Tuning a minibinder against a Sphingomonas phasin domain

The target is a phasin domain-containing protein from Sphingomonas.

Target sequence: MTDDRNDMGRAAADAAQNATDRMRASGQHMLESGSTISTKILDQVESNTQEAFAAMRAAAQAKDLSQVMQIQSDYLRTQGQRSMEQAREIGQLIMQFGRASVSPGGGSDAA

Starting binder sequence: MSKKKKKQVKKFKKQYKKVSAINKKPEKILLSLVKKYIKNKELVKFAERAIKFKFKIKRFQMKVSFKLVESRAQ

The two are predicted to dock like this:
């Protein structure tokens, strides 16, 4: 297909420039916010995993059923609290940085 | 298994159900927030997998602890 219109070629170049500028700004912010969110999630996963294994190890080393039940009761209580705290932490980061990354580049319009 | 130990195992199961119910809300809220507000699809995929894994760890810990309870109740 031939380029019948120079206006179409110029409009395409302008759109490409605008998309590049948006993509550059979006990419820089995404790297910063994505790294922060990703690191926080990984910290929480690691922390929860360490706590789960510590609780399992303590229960395996417990002297009797009462100690196993106490260890498990403490773990369950703290994990309920941690789940809400950790959800709140991630939610705050998503709201803070997710909003900034909702300034989409040209390719974010669909699917 | 003694009546005392049977009562303790029943109490343990009750706690598990309580924690599982409490954890459903944070998991659903986080997954919804990630899908709704994060536009970066790769970050969404990562976050969903990590969030789901986080709650799987809690379920795994419960399974192991339940087996330890049963073993000690013998």
């Amino acid at each position: 297909m031939t380029d019948d219109r120079n206006d179409m070629g110029r409009a395409a170049a302008d759109a490409a420039q605008n998309a590049t500028d948006r993509m550059r700004a979006s990419g820089q912010h995404m790297l910063e916010s994505g790294s922060t969110i990703s690191t926080k999630i990984l910290d929480q996963v690691e922390s929860n995993t360490q706590e789960a294994f510590a609780a399992m190890r303590a229960a395996a080393q417990a002297k009797d059923l009462s100690q196993v039940m106490q260890i498990q009761s403490d773990y369950l209580r703290t994990q309920g609290q941690r789940s809400m705290e950790q959800a709140r932490e991630i939610g705050q980061l998503i709201m803070q940085f997710g909003r900034a990354s909702v300034s989409p580049g040209g390719g974010s319009d669909a699917a | 298994m003694s009546k005392k130990k049977k009562k303790q195992v029943k109490k343990f199961k009750k706690q598990y159900k309580k924690v599982s119910a409490i954890n459903k809300k944070p998991e659903k809220i986080l997954l919804s927030l990630v899908k709704k507000y994060i536009k970066n699809k790769e970050l969404v995929k990562f976050a969903e997998r990590a969030i789901k894994f986080k709650f799987k760890i809690k379920r795994f810990q419960m399974k192991v602890s339940f087996k330890l309870v049963e073993s000690r109740a013998q």

All structures and binding effects here are predictions drawn from computer-modelled interfaces, and none has been measured.

We begin with Q15M, and the binder is predicted to bind the target less readily. Q15, on the binder's first helix, hydrogen-bonds to the target's S73. Methionine still lies against that serine and also reaches the target's L76, but it cannot replace the bond, which probably matters more than the added nonpolar contact. The starting design remains the running best.

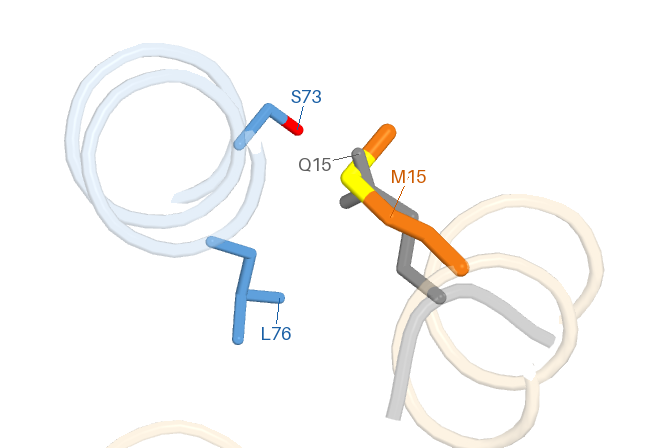
Q15M beside the target's S73 and L76, with the old side chain gray, the new one orange and target residues blue. Each close-up shows one of several predicted models, with close polar atoms joined by dashes; the description keeps to bonds found in a majority of the models.

After K5Q/Q8K/V69E, the modelled interface is plausibly less stable. On the first helix, Q5 keeps the contact with the target's L65, while K8 moves from L65 to M69. On the second helix, E69 also leaves L65, settling against the target's V68 and Q72. A charge in this largely nonpolar patch may be costly, though any of the three substitutions could be responsible.

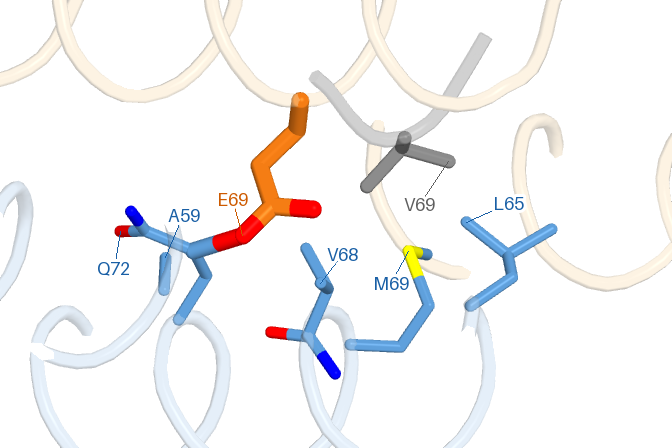
V69E with the target's A59, L65, V68, M69 and Q72.

For V19A/I38Y/K39E, the computed call is worse. A19 still meets the target's L76, with a smaller side chain. In the binder's connecting loop, position 38 trades the target's I94 for G34 and I37, while position 39 stays marginal with either charge. Weaker nonpolar packing on L76 and I94 is a reasonable explanation.

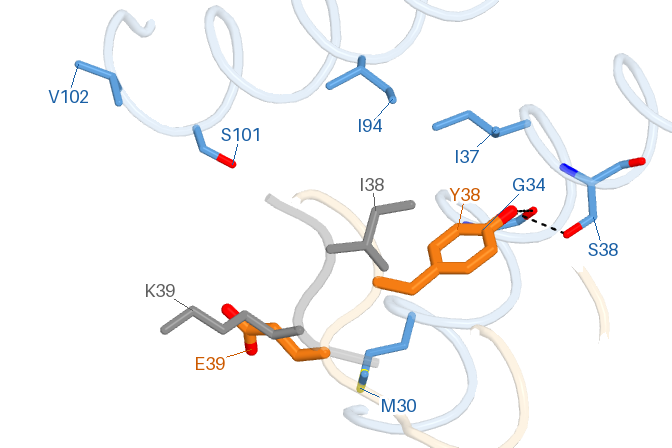
I38Y and K39E among target residues including M30, G34, I37 and I94.

In this binder, Q15N/L43W reduces predicted binding. Tryptophan, early in the second helix, replaces leucine's contact with the target's G34 by spreading over L31, I37, S38 and I41, and it hydrogen-bonds to S38. Meanwhile, the shorter N15 loses the bond to the target's S73. A broader footprint in one place evidently does not guarantee a better interface overall.

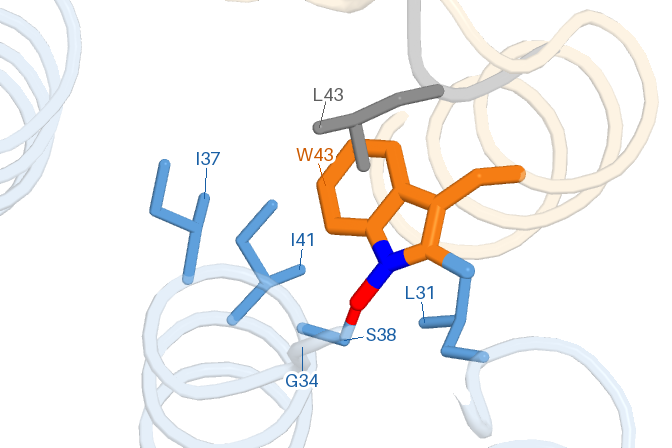
L43W with the target's L31, G34, I37, S38 and I41.

Next comes V34A, and the modelled verdict is strongly stabilizing for binding. Valine and alanine both merely graze the target's I94, so the direct contact does not explain it. Farther along the first helix, the binder's F12 gains the target's S73 and L76, and Q15 bonds to the S73 backbone, although some second-helix contacts disappear. Perhaps the smaller, helix-friendly alanine lets the helices settle differently. This variant becomes the running best.

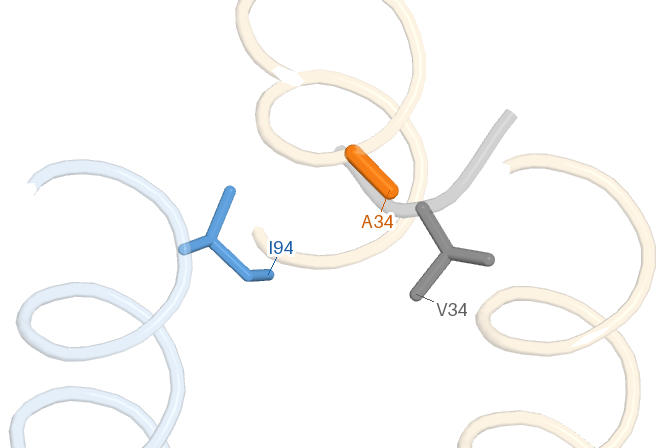
V34A near the target's I94.

With L30A/I38A/L43A, the binder is expected to bind far less readily. The binder's L30 had rested on the target's A87 and I90, I38 on I94 and F97, and L43 on F97. The alanines hardly reach the target at all. Removing so much hydrophobic surface together probably explains the drop, though we cannot divide it among the three.

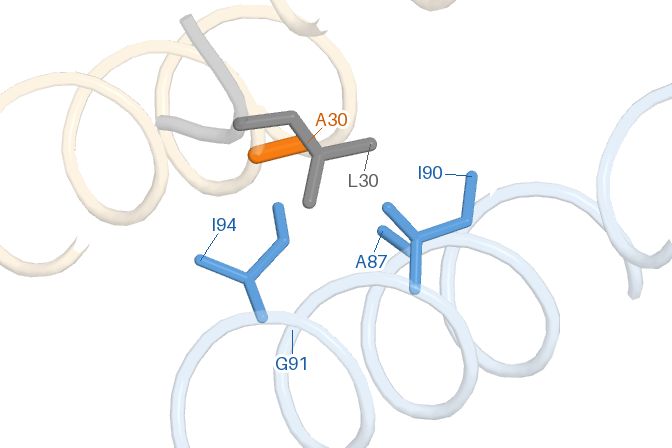
L30A with the target's A87, I90, G91 and I94.

The predicted interface after A73K is plausibly less stable. Alanine, at the tip of the binder's second helix, sits against the target's L65, whereas lysine only brushes it. The binder's K5 loses L65 too. A compact methyl group seems to suit this spot better than a long, charged chain.

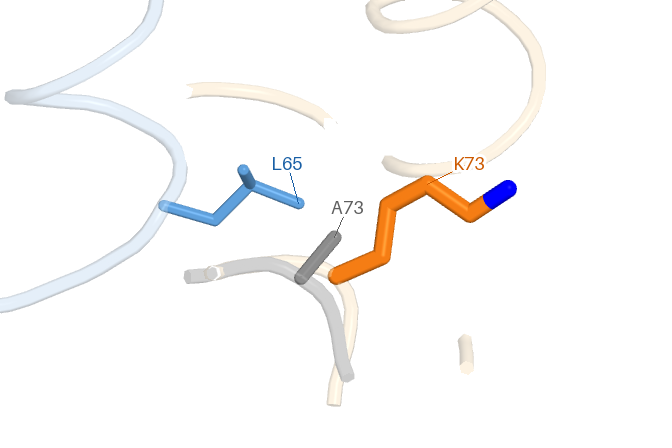
A73K beside the target's L65.

For F53P, the computed call is much worse. In the running best, F53 has no consistent contact with the target, and neither does its replacement. But proline lacks a backbone amide hydrogen and probably distorts the second helix. The binder shifts on the target, and its Q15 loses its hydrogen bonds to the target's S73.

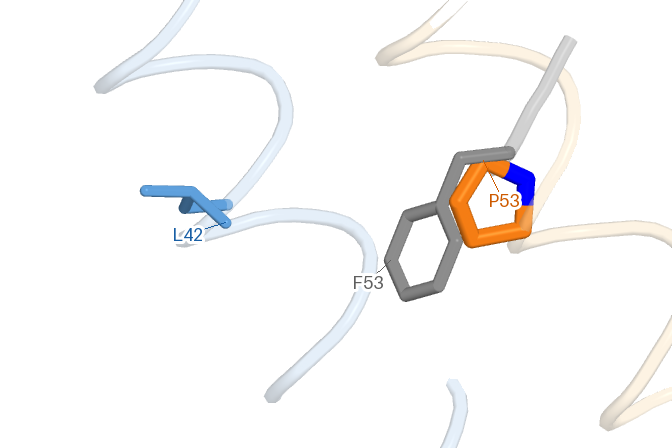
F53P with the target's L42.

Making F12M/Q15N/L33Y reduces modelled binding. M12 keeps the target's Q72 and picks up M69, but gives up S73 and L76. N15 again fails to bond to S73, plausibly because it is a methylene shorter than glutamine. Y33 makes fuller contact with the target's G91, I94 and M95, yet whatever that offers is not enough.

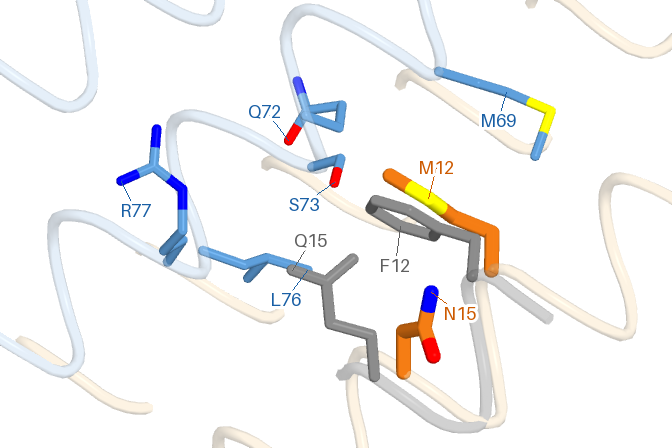
F12M and Q15N with the target's M69, Q72, S73, L76 and R77.

On L30Y/F46T, the predicted verdict is strongly destabilizing. Y30 keeps the target's I90 and hydrogen-bonds to Q44, but leaves A87. T46 loses the contact that phenylalanine made with the target's G34 and S38. The binder repositions, and its F12 comes off the target's S73 and L76. Changing both hydrophobic side chains may unseat the helices.

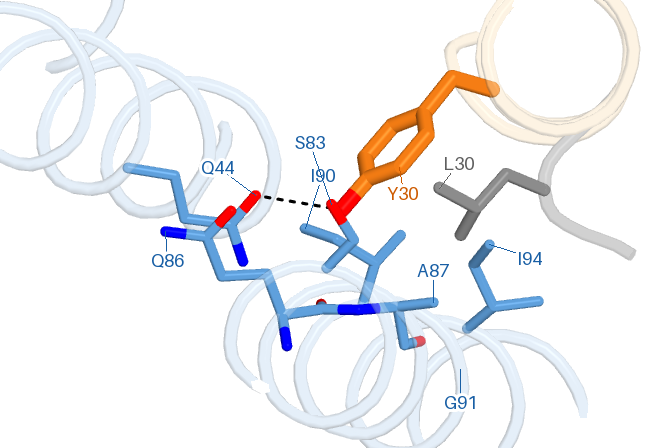
L30Y among target residues including Q44, A87 and I90.

Carrying Y16F/L43A/K54R, the binder is predicted to bind less readily. F16 gains firmer contact with the target's Q72 and L76, while A43 loses F97. The binder's K54 had laid its chain along the target's I41, Q44, V45 and I90 and bonded to Q86. Arginine keeps V45 and bonds to Q44 instead, and the binder shifts position. Its broad head may fit poorly here, although this variant does not test that alone.

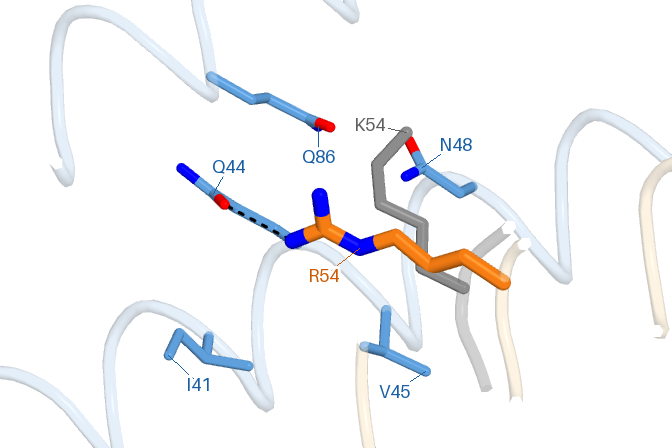
K54R with the target's I41, Q44, V45, N48 and Q86, the old binder being laid onto the new pose.

After N23D/V64W, the computed interface is plausibly far less stable. The binder's N23 hydrogen-bonds to the target's S83, and aspartate, which has no side-chain donor, loses that bond. W64 extends valine's contact with the target's M56 to A59, but the binder's I38 and K54 lose contacts elsewhere. The missing bond, the new charge or the bulky ring could each contribute.

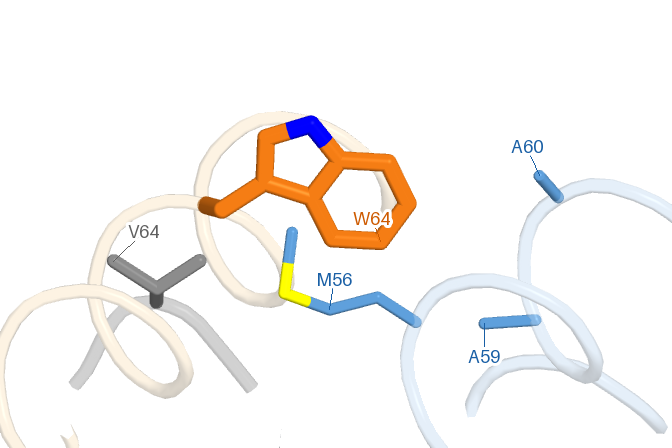
V64W with the target's M56, A59 and A60.

For Y37F/V69F, the modelled call is much worse. Without its hydroxyl, the binder's residue 37 keeps the target's I94 but loses M95. F69 keeps the target's M69 and exchanges Q72 for L65 and V68. These modest changes do not readily explain so large a drop, though a ring may crowd a site that suits valine.

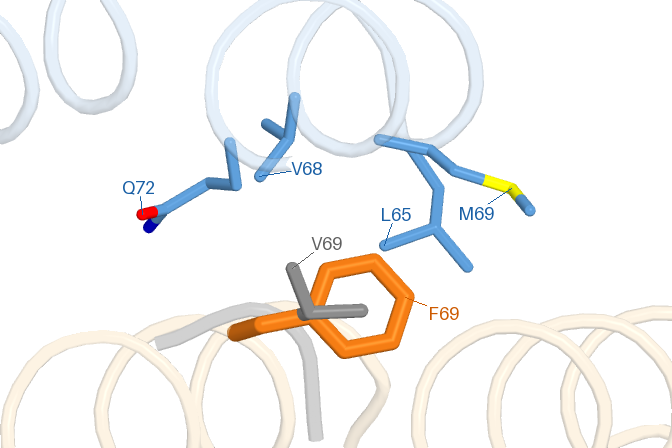
V69F with the target's L65, V68, M69 and Q72.

A73F reduces predicted binding in this binder. The ring touches the target's L65, as alanine did, and adds M69, but the binder's V69 loses its own contact with M69. Since lysine also fared worse here, the likely issue is size as much as polarity.

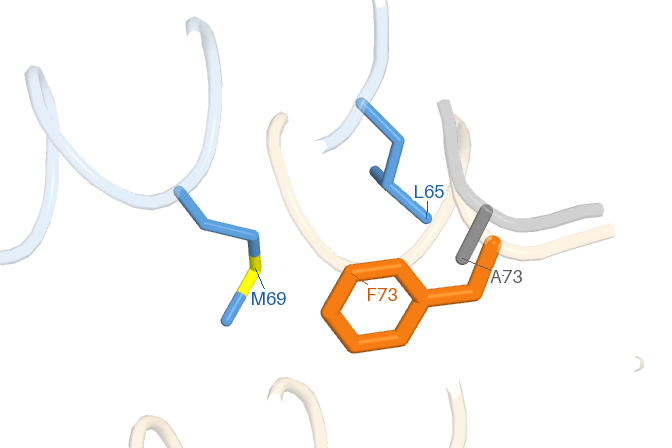
A73F with the target's L65 and M69.

For F12Y, the computed verdict is strongly destabilizing. Tyrosine keeps the target's Q72 and L76, swaps S73 for M69, and even hydrogen-bonds to Q72. Farther away, the binder's I38 loses the target's F97, and K54 loses I41 and I90. Accommodating the hydroxyl may disturb how both helices sit, at a cost the new bond cannot repay.

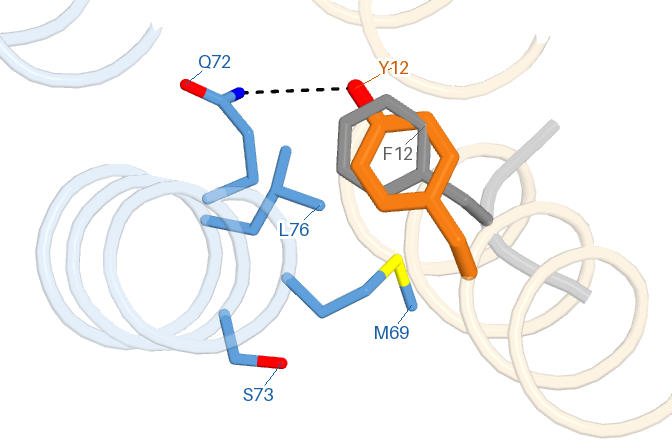
F12Y with the target's M69, Q72, S73 and L76.

With P26L/I57V, the binder is expected to bind more readily. L26 keeps proline's contacts with the target's S83 and M84 and adds A87; leucine is also the better helix former. V57, although smaller, settles on the target's V45, which isoleucine only skimmed. The binder's K54 and K58 gain hydrogen bonds to the target's Q44 and Q79, respectively. Either substitution may help, and both join V34A in the running best.

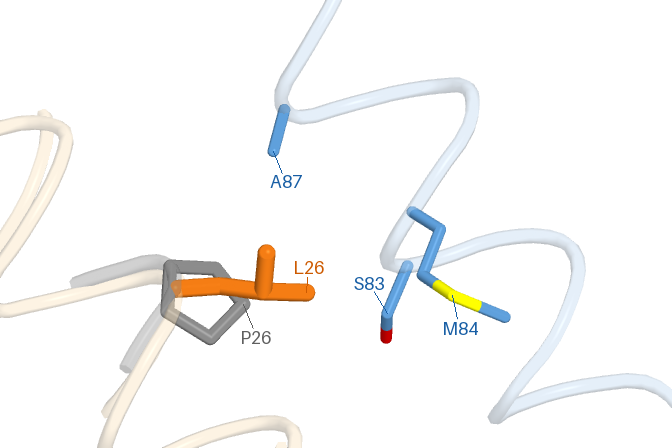
P26L with the target's S83, M84 and A87.

The modelled interface after V9L/L33A/K58L is plausibly more stable. The longer L9 reaches the target's M69, and the shorter A33 now rests on I94. L58 stays against the target's Q79, giving up lysine's hydrogen bonds to Q79 and S83, while the binder's Q8 gains bonds to the target's S66. Closer nonpolar fit may outweigh the lost bonds. All three substitutions enter the running best.

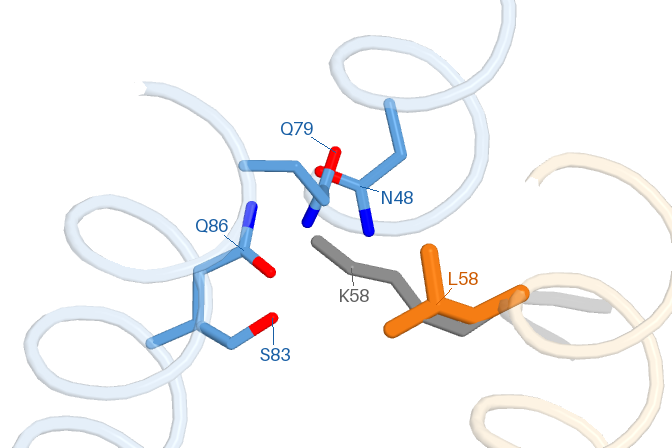
K58L with the target's N48, Q79, S83 and Q86.

For L43A/I51V, the predicted call is no real difference. A43 loses leucine's contacts with the target's S33 and F97, position 51 stays peripheral, and the binder's K39 picks up the target's V102. L43 therefore looks dispensable in this setting, which suggests that the earlier variants containing L43A may have suffered mainly from their other substitutions. The running best is unchanged.

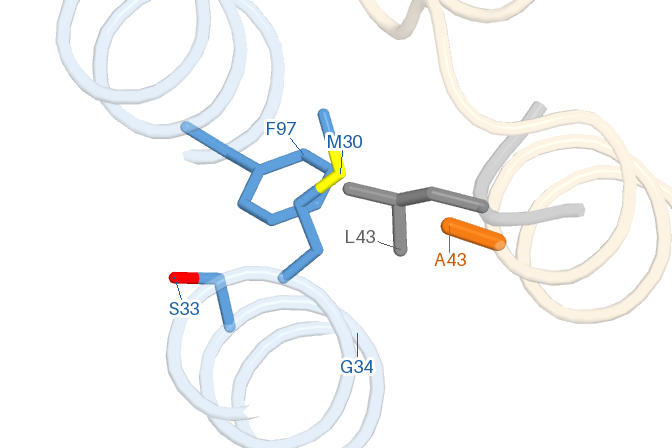
L43A with the target's M30, S33, G34 and F97.

The best design overall carries V9L/P26L/L33A/V34A/I57V/K58L. It is predicted to bind far better than the start, with a confidently modelled interface.

Final binder sequence: MSKKKKKQLKKFKKQYKKVSAINKKLEKILLSAAKKYIKNKELVKFAERAIKFKFKVLRFQMKVSFKLVESRAQ

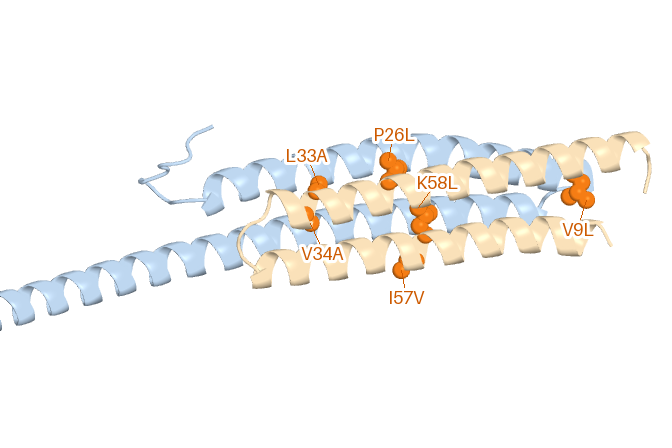
The final complex, with the target pale blue, the binder pale orange and side chains that differ from the start as orange spheres.

So what does this target want? The predictions favor a well-fitted nonpolar stripe along the binder's first helix and loop: leucine at 9 on the target's M69, phenylalanine at 12 and valine at 19 on L76, leucines at 26 and 30 along M84, A87 and I90, tyrosine at 37 on M95, and isoleucine at 38 on I94. Among these, the evidence is clearest for position 12, since the others changed only in combination.

The favored polar partners are glutamine at binder position 15 for the target's S73, asparagine at 23 for S83, and lysine at 54 for Q44 and Q86, with only position 15 tested alone. The binder's Q8, Q61 and S65 also bond to the target's S66, T49 and Q72, respectively. Elsewhere, the predictions lean toward small side chains: alanine at binder positions 34 and 73 and, less certainly, alanine at 33 and valine at 57, 64 and 69.

They argue against proline within the second helix, a hydroxyl on the ring at 12, large residues at 73, and stripping several hydrophobic contacts at once. Above all, they favor side chains that let both helices sit well on the target, even over those that add contacts of their own.